# Antibody substitutions against a phage head-tail adaptor

The target is a putative SPP1 family phage head-tail adaptor from Aurantimonadaceae: MPNAGSLKERIAFDAPVMSRDEYGGTVIGWEERTSCRAGLQYRNGGEQVMADRLSGTQTAVITVRRSSATAIITPQWRARDVRSGTIYNIREVRLPPDDPSVVEIMAQSGVAV

The starting antibody Fv, with heavy (HC) and light (LC) chains each numbered sequentially: VH: EVQLVESGGGLVQPGKSLKLSCEASGFDFDDYDMHWVRQAPGRGLESVAYINDDGSTIKYADAVKGRFTVSRDNAKNLLFLQMNILKSEDTAMYYCARDQNGLDYWGQGTMVTVSS VL: DIQMTQSPSSLPASLGDRVTINCQASQDIGKYLNWYQQKPGKAPKLLIYYADKLADGVPSRFSGSGSGRDSSFTISSLESEDIGSYYCQQVLNLPFTFGPGTKLEIK

Structure prediction before any mutation:
């Protein structure tokens, strides 16, 4: 059984790509750069849940292993839950000071409540 | 201790096939992205293939696209490189490497020689 | 593919010297660059990731710097065990291309 306890979700990370439609207009598309196991959790306490309810968004901290593929994630990318299809806008990418083996991604969905 | 052991190299004729294996131990193999990197004799390092933790994302160097296939068996802790339509320029030492903040662990390599 | 170059290609140096190896990319790669050491007859070893961060167990005499297209790698005081080849690698876009290497020798 290869299942990891704390990294139970699968998240894809898409980078933006620019293209042109038949009228010359700019279209922003998405290219999946990688996917990996991820921990998906809300911020500690009920504080973030209340802010999400007031704003109509869902905020999560996505934790992934730091690899060459995940080290290049930026706030211009998006995260996508592979199972549910939920799209998260990446707000911040940080390295926890006490664990350089992971990347923490502060992400917010545009899903209306 | 992390260990990576490549096998399956050898002497083959151009146009033939060879399958390399890499056996991983000492870490949770299914949690890590893996790479194949090669080094022609007397030459520098060249990336060959990338595969993410569950094999859903795969990338190849242009020189091997359409000829090589990387795969993994996470239940057996094995990484594979199927090399088809081998050419003399594929002659190299082939390494498997684990990706954690860069390629932090490498195997000893297995030698592939392609000559007529 | 992002092209990588290194200078010098060969570097004779004396024990105790400060040694610098340069790496150039064909496009801006930010700090997405790693450095590897390969001793004769051995597999490569990761020394530096993200341009300037030391890998676990790597002596502090090794350092990296740079961003964009130009990066450098420095050994502050050369020791005899530092003989070998040194490679930079861009880690912005797959395939993660390596520089051609710098061979470091004690003169």
């Amino acid at each position: 059984m290869p299942n990891a306890g704390s990294l139970k979700e699968r998240i894809a990370f898409d980078a933006p790509v620019m293209s042109r439609d038949e009228y010359g207009g700019t279209v922003i598309g998405w290219e999946e750069r990688t996917s990996c196991r991820a921990g998906l959790q809300y911020r500690n306490g009920g504080e973030q849940v209340m802010a999400d309810r007031l704003s109509g968004t869902q905020t999560a901290v996505i934790t992934v292993r730091r690899s060459s593929a995940t080290a290049i994630i930026t706030p211009q990318w998006r995260a996508r839950d592979v199972r549910s299809g939920t799209i998260y806008n990446i707000r911040e990418v940080r390295l926890p000071p006490d664990d350089p083996s992971v990347v923490e991604i502060m992400a917010q969905s545009g899903v209306a409540v | 201790e992390v260990q990576l052991v490549e096998s399956g190299g050898g002497l083959v004729q151009p146009g033939k096939s060879l399958k390399l294996s890499c056996e991983a131990s000492g870490f949770d193999f299914d949690d890590y992205d893996m790479h194949w990197v090669r080094q022609a004799p007397g030459r520098g390092l060249e990336s060959v293939a990338y595969i993410n933790d569950d094999g859903s994302t795969i990338k190849y160097a242009d020189a091997v696209k359409g000829r090589f296939t990387v795969s993994r068996d996470n239940a057996k802790n094995l990484l594979f490189l199927q090399m088809n339509i081998l050419k003399s320029e594929d002659t190299a030492m082939y390494y498997c490497a684990r990706d954690q903040n860069g390629l932090d662990y490498w195997g000893q390599g297995t030698m592939v020689t392609v000559s007529s | 593919d992002i092209q990588m170059t290194q200078s010098p290609s060969s570097l004779p140096a004396s024990l105790g010297d400060r040694v610098t190896i340069n790496c150039q990319a064909s496009q801006d790669i930010g700090k997405y660059l790693n450095w590897y050491q390969q001793k004769p007859g051995k597999a490569p070893k990761l020394l530096i990731y993200y341009a300037d961060k030391l890998a676990d167990g790597v002596p502090s005499r090794f350092s990296g710097s740079g961003s964009g297209r130009d990066s450098s790698f420095t050994i502050s005081s050369l020791e005899s065990e530092d003989i070998g080849s040194y490679y930079c690698q861009q880690v912005l876009n797959l395939p993660f291309t390596f520089g051609p290497g710098t061979k470091l020798e004690i003169k």

All structures and all shifts in binding described here come from computation, and none has been checked by experiment.

1. What happens when the starting design, our baseline, takes HC D99->G / LC Y49->M / LC L92->W? Predicted binding is far weaker. In the baseline, HC D99 in CDR-H3 rests against target S67 and S68 and hydrogen-bonds to S68, while the LC L92 backbone bonds to target R33. Glycine has no side chain to do the aspartate's work, a plausible cost, but the variant cannot be placed reliably.

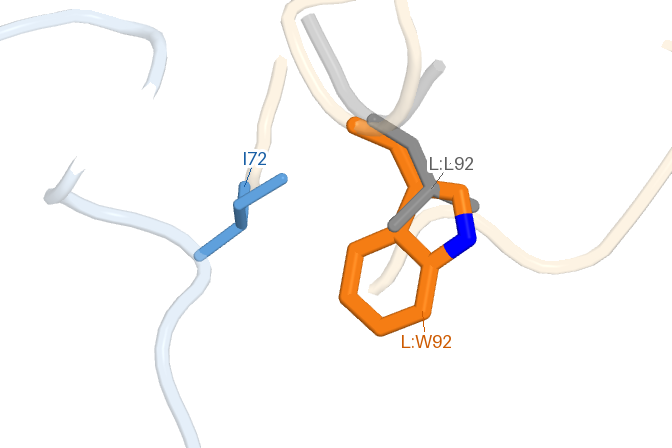
LC L92->W is overlaid on the baseline pose near target I72, with the old side chain gray, the new one orange and the target blue. Each close-up shows one of several predicted models, with close polar atoms joined by dashes; the text goes by what most predictions agree on, which may be fewer bonds.

2. How does the light chain respond to LC Y49->K / LC Y50->K / LC V91->S? Predicted affinity is lower. Both tyrosines skim target R66, which neither lysine contacts, and the serine loosens valine's fit against target S68. HC N101 also loses its hydrogen bonds to target R66 and P100. Added positive charge may be unwelcome near an arginine.

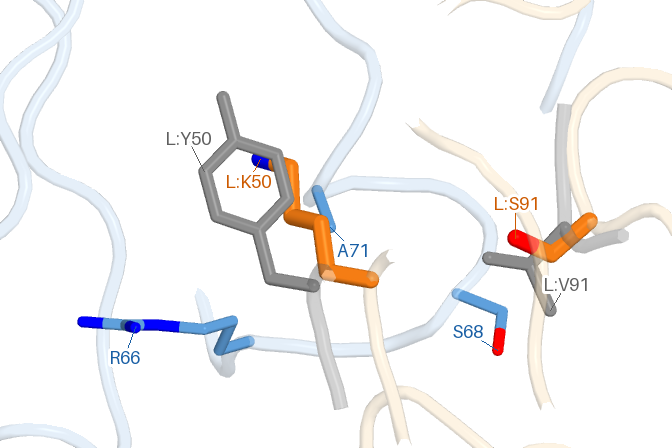
LC V91->S and LC Y50->K appear with target R66, S68 and A71.

3. What do the larger side chains of HC G102->Y / LC Y32->W / LC K53->R bring? They bring much weaker predicted binding. Beforehand, HC G102 grazes target S68, LC Y32 lies against target A71 and I72, and LC K53 has no stable contact. Crowding is possible, though there is no trustworthy model of the complex to show it.

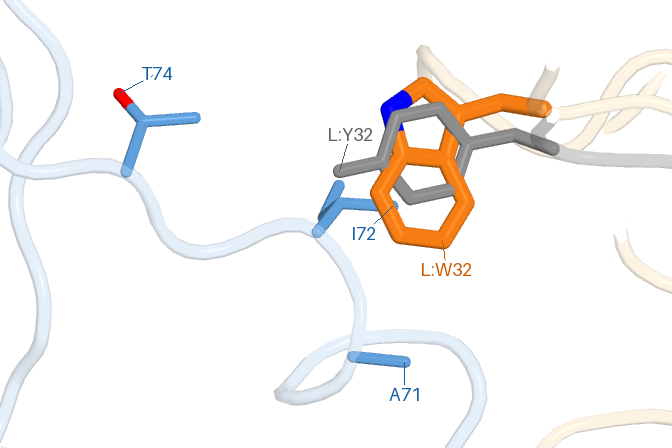
LC Y32->W is shown beside target A71, I72 and T74.

4. Where does HC T57->S / HC N101->I / LC L92->V lead? The result is lower predicted affinity. HC N101 in CDR-H3 hydrogen-bonds to target R66 and the P100 backbone, whereas isoleucine leans on target S101. The LC 92 backbone bond to target R33 disappears, as does the hold of HC Y32 on target R65. A new bond from HC S57 to the target R33 backbone apparently cannot compensate.

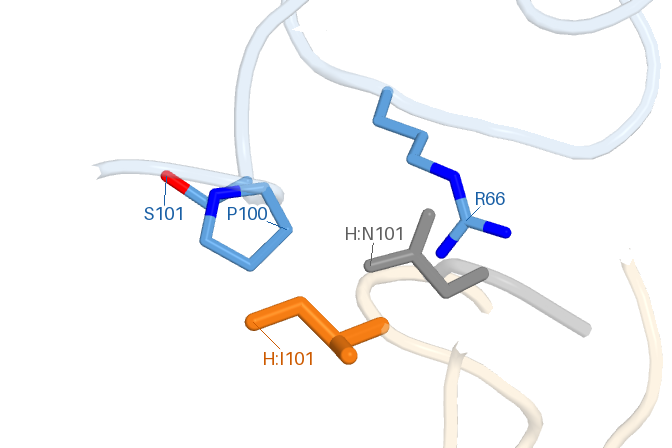
HC N101->I is drawn with target R66, P100 and S101.

5. What should we expect from HC D33->Y / LC Y32->F? Predicted binding is stronger, and this becomes the baseline. HC D33 in CDR-H1 only hydrogen-bonds to target S67. Tyrosine spreads across target T34, C36, S67 and A69 and bonds to T34 and the S35 backbone, while LC F32 keeps the old contacts with target A71 and I72. A ring that both covers surface and offers a hydroxyl probably outweighs the bonds lost by HC Y50 and HC N101, although neither substitution is tested alone.

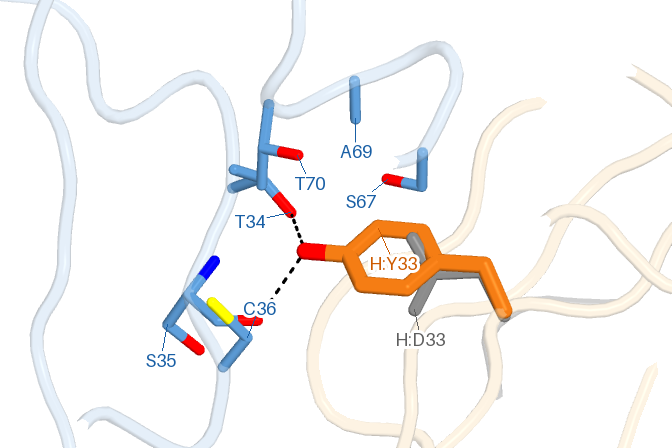
HC D33->Y sits among target T34, S35, C36, S67, A69 and T70.

6. And if CDR-H2 receives tyrosines through HC D53->Y / HC T57->Y? Predicted affinity drops sharply. In the baseline, HC D53 forms a salt bridge with target R10, contacts C36 and bonds to the R37 backbone, while HC T57 rests on target T34. The variant's placement is uncertain, but giving up the charge that pairs with target R10 is a likely liability.

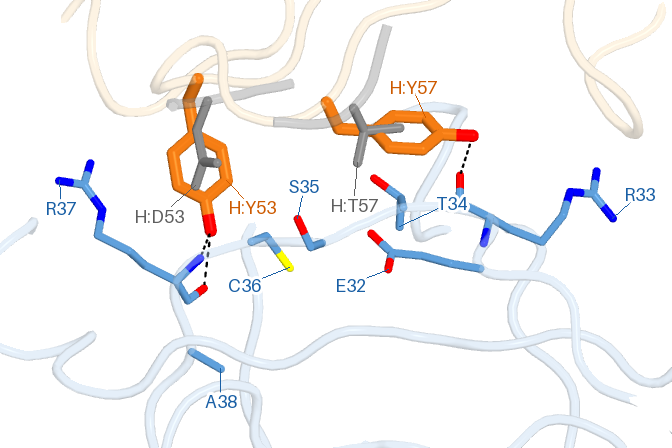
HC D53->Y and HC T57->Y are shown along target residues E32 to A38.

7. What comes of HC Q100->D / HC N101->L / LC V91->F in the two CDR3 loops? Predicted affinity is higher, and all three join the baseline. HC Q100 contacts target R65, S101 and the R66 backbone, whereas aspartate concentrates on R66 and makes a salt bridge. HC L101 turns a glancing contact into packing against target R66, S67 and A71, and LC F91 does likewise at target S68 and I72. Charge pairing and closer nonpolar fit may both contribute.

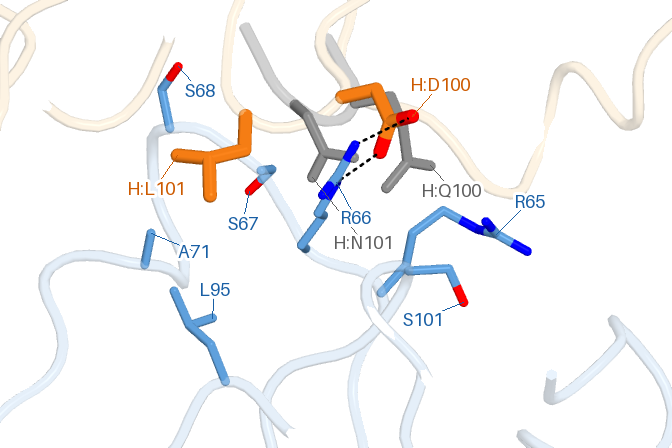
HC Q100->D and HC N101->L appear with target residues including R65, R66, S67 and A71.

8. How does the design fare with HC D30->S / HC Y33->H / HC D99->N? Its predicted binding is much weaker. Serine gives up the HC D30 salt bridge to target R37, and histidine only brushes the patch that tyrosine covers. HC N99 still hydrogen-bonds to target S68 but no longer nestles against S67 and S68. HC D100 also loosens on target R66, so the damage seems widely spread.

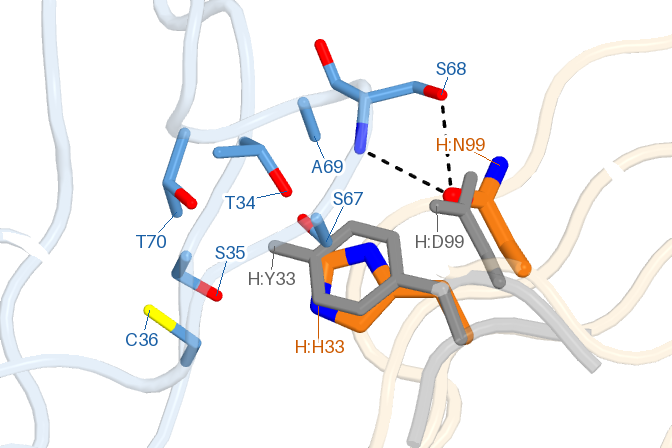
HC Y33->H and HC D99->N are drawn with target T34 to C36 and S67 to T70.

9. What follows from the smaller side chains of HC T57->S / LC L92->S / LC F96->L? Stronger binding is predicted, making this the new baseline. Packing by HC 57 on target T34 and by LC 96 on target S68 fades to light contact. The LC 92 backbone bond to target R33 goes, as does the LC Y49 bond to target R66. HC N52 regains a hydrogen bond to target S35, but the contacts do not really explain the gain.

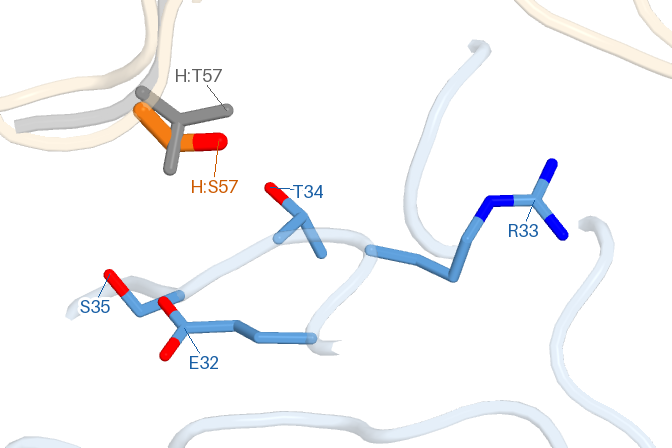
HC T57->S lies beside target E32, R33, T34 and S35.

10. What is the effect of HC Y33->F / HC Y50->R / HC G102->Y? Predicted affinity is far lower. Phenylalanine lacks the hydroxyl with which HC Y33 can bond to target T34 and S35, and arginine puts positive charge at a position near target R33. Tyrosine at HC 102 again accompanies a large loss, suggesting little room by target S68. With no dependable structure for the variant, these remain inferences.

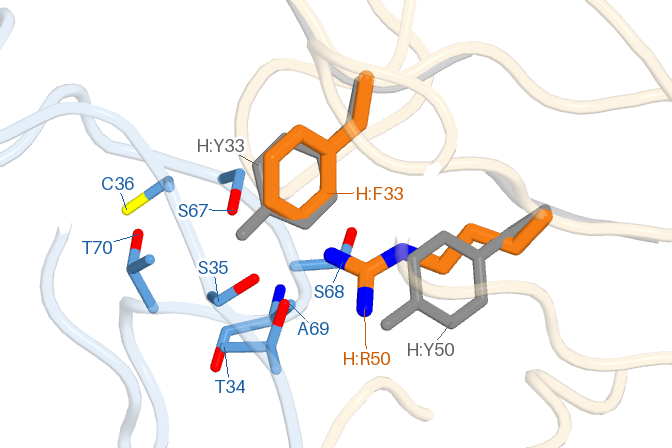
HC Y33->F and HC Y50->R are overlaid on the baseline pose near target T34 to C36 and S67 to T70.

11. Which way does HC Y33->Q / HC D100->Y move the design? It moves toward weaker predicted binding. Glutamine hydrogen-bonds to target T34 and S67 but lacks the ring's packing on C36 and A69. HC Y100 lies against target S101, abandoning the aspartate's salt bridge to R66. Hydrogen bonding alone seems an incomplete replacement at HC 33, although the lost charge could matter as much.

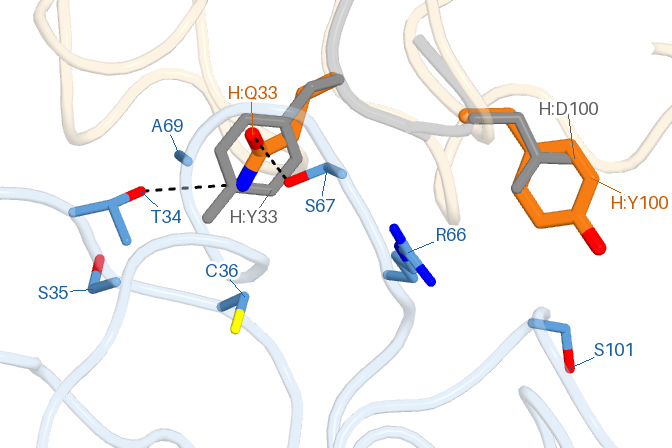
HC Y33->Q and HC D100->Y appear with target residues including T34, R66, S67 and S101.

12. What about HC Y33->R / HC Y50->N / HC D100->E? Lower affinity is predicted. Arginine keeps contact with target T34 and A69 but lets go of S35, C36 and S67, and HC 50 loses its faint touch on the target. Glutamate preserves the charge at HC 100, yet pairs with target R65 instead of R66. Side-chain length may therefore decide which arginine the acid engages.

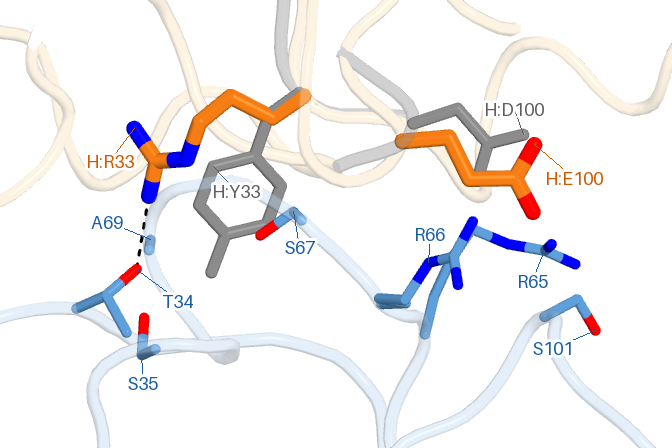
HC Y33->R and HC D100->E are shown with target residues including T34, R65, R66 and A69.

13. How does HC Y32->E / HC L101->V compare with the baseline? Predicted binding weakens greatly. Glutamate makes a salt bridge to target R65 in place of tyrosine's hydrogen bond and packing. Valine contacts target R66 and S67 but misses A71, and neighboring HC D100 loses its backbone bond and packing with target R66. A new charge pair apparently does not make up for the lost fit.

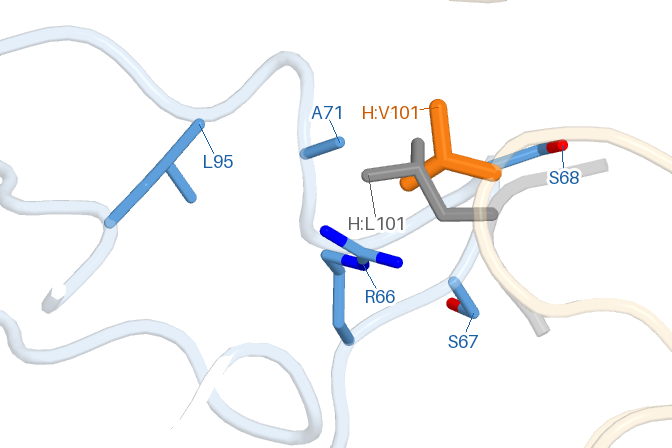
HC L101->V is drawn among target R66, S67, S68, A71 and L95.

14. What happens with HC Y32->F / LC F32->P / LC F91->A? Predicted affinity falls steeply. In the baseline, HC Y32 hydrogen-bonds to target R65, both LC phenylalanines press against target I72, and LC F91 also meets target S68. Removing the hydroxyl and both light-chain rings probably undoes much of this, and proline may distort CDR-L1, but no bound arrangement emerges clearly.

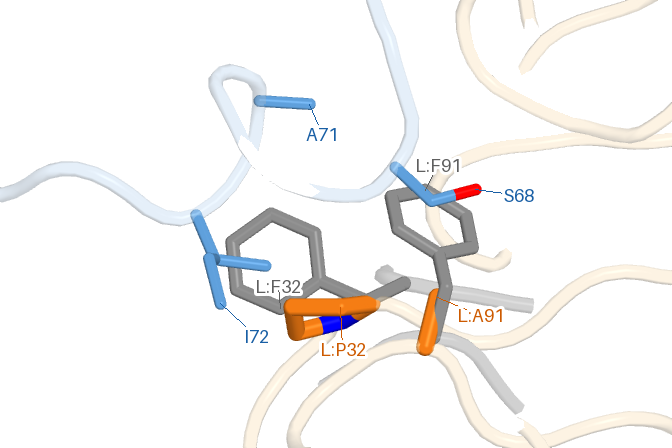
LC F91->A and LC F32->P appear beside target S68, A71 and I72.

15. Where does HC D30->E / HC D53->F / LC N93->G leave the design? Its predicted binding is far weaker. HC D30 now only grazes target R37, whereas HC D53 pairs with target R10 and LC N93 hydrogen-bonds to target R33. The variant's own contacts are unresolved. As in trial 6, a ring at HC 53 accompanies a large loss, suggesting that the aspartate matters.

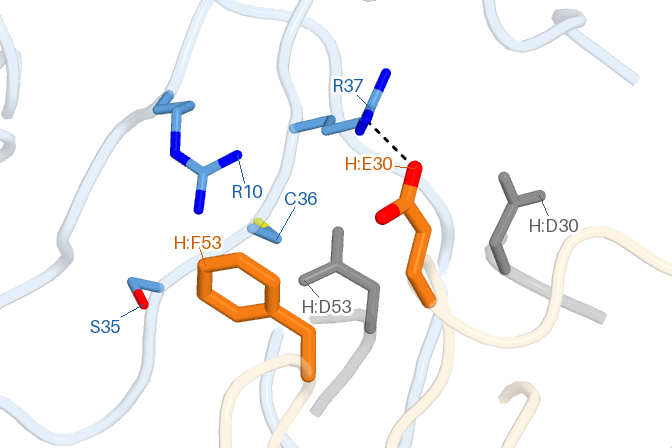
HC D53->F and HC D30->E are shown with target R10, S35, C36 and R37.

16. What does HC L101->F / LC L94->Y / LC L96->V do? It gives much lower predicted affinity. HC L101 fits against target R66 and A71, while LC L94 and LC L96 lightly touch target A69 and S68, respectively. The new rings may be too bulky here, though the modelled complex is too uncertain to assign a cause.

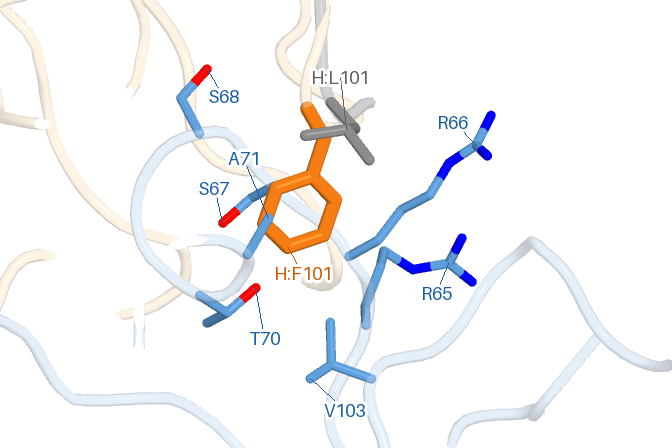
HC L101->F is overlaid on the baseline pose near target residues including R66, S67 and A71.

The best design is the baseline from trial 9, with far stronger predicted binding than the start. It carries HC D33->Y / HC T57->S / HC Q100->D / HC N101->L and LC Y32->F / LC V91->F / LC L92->S / LC F96->L.

Its sequence is: VH: EVQLVESGGGLVQPGKSLKLSCEASGFDFDDYYMHWVRQAPGRGLESVAYINDDGSSIKYADAVKGRFTVSRDNAKNLLFLQMNILKSEDTAMYYCARDDLGLDYWGQGTMVTVSS VL: DIQMTQSPSSLPASLGDRVTINCQASQDIGKFLNWYQQKPGKAPKLLIYYADKLADGVPSRFSGSGSGRDSSFTISSLESEDIGSYYCQQFSNLPLTFGPGTKLEIK

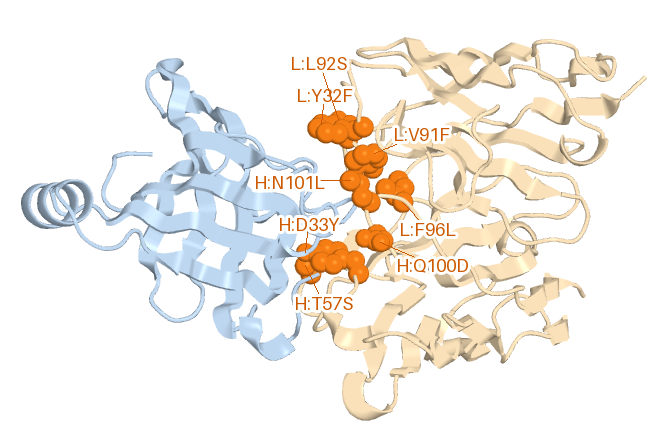
The whole final complex shows the target in pale blue and the binder in pale orange, with side chains that differ from the start as orange spheres.

So what does this target want from a binder? The predictions favor acids facing its arginines: HC D31 at target R37 and R65, HC D53 and HC D54 at target R10, and HC D100 at target R66. They favor tyrosines that both pack and hydrogen-bond, at HC 32 against target R65 and at HC 33 between the target's T34 to C36 strand and its S67 to A69 loop. Short polar side chains complete the network, with HC D99 at target S68, HC N52 and HC S56 at target S35, and LC N93 at target R33. Nonpolar cover comes from leucine at HC 101, against target R66 and A71, and phenylalanines at LC 32 and LC 91, around target I72.

Because substitutions always come in groups, the warnings for single positions are tentative. The predictions disfavor designs that replace HC D53, HC D99, HC D100 or either CDR-H1 tyrosine, strip the rings from LC 32 and LC 91, put large rings at HC 101 or HC 102, or add lysines near target R66.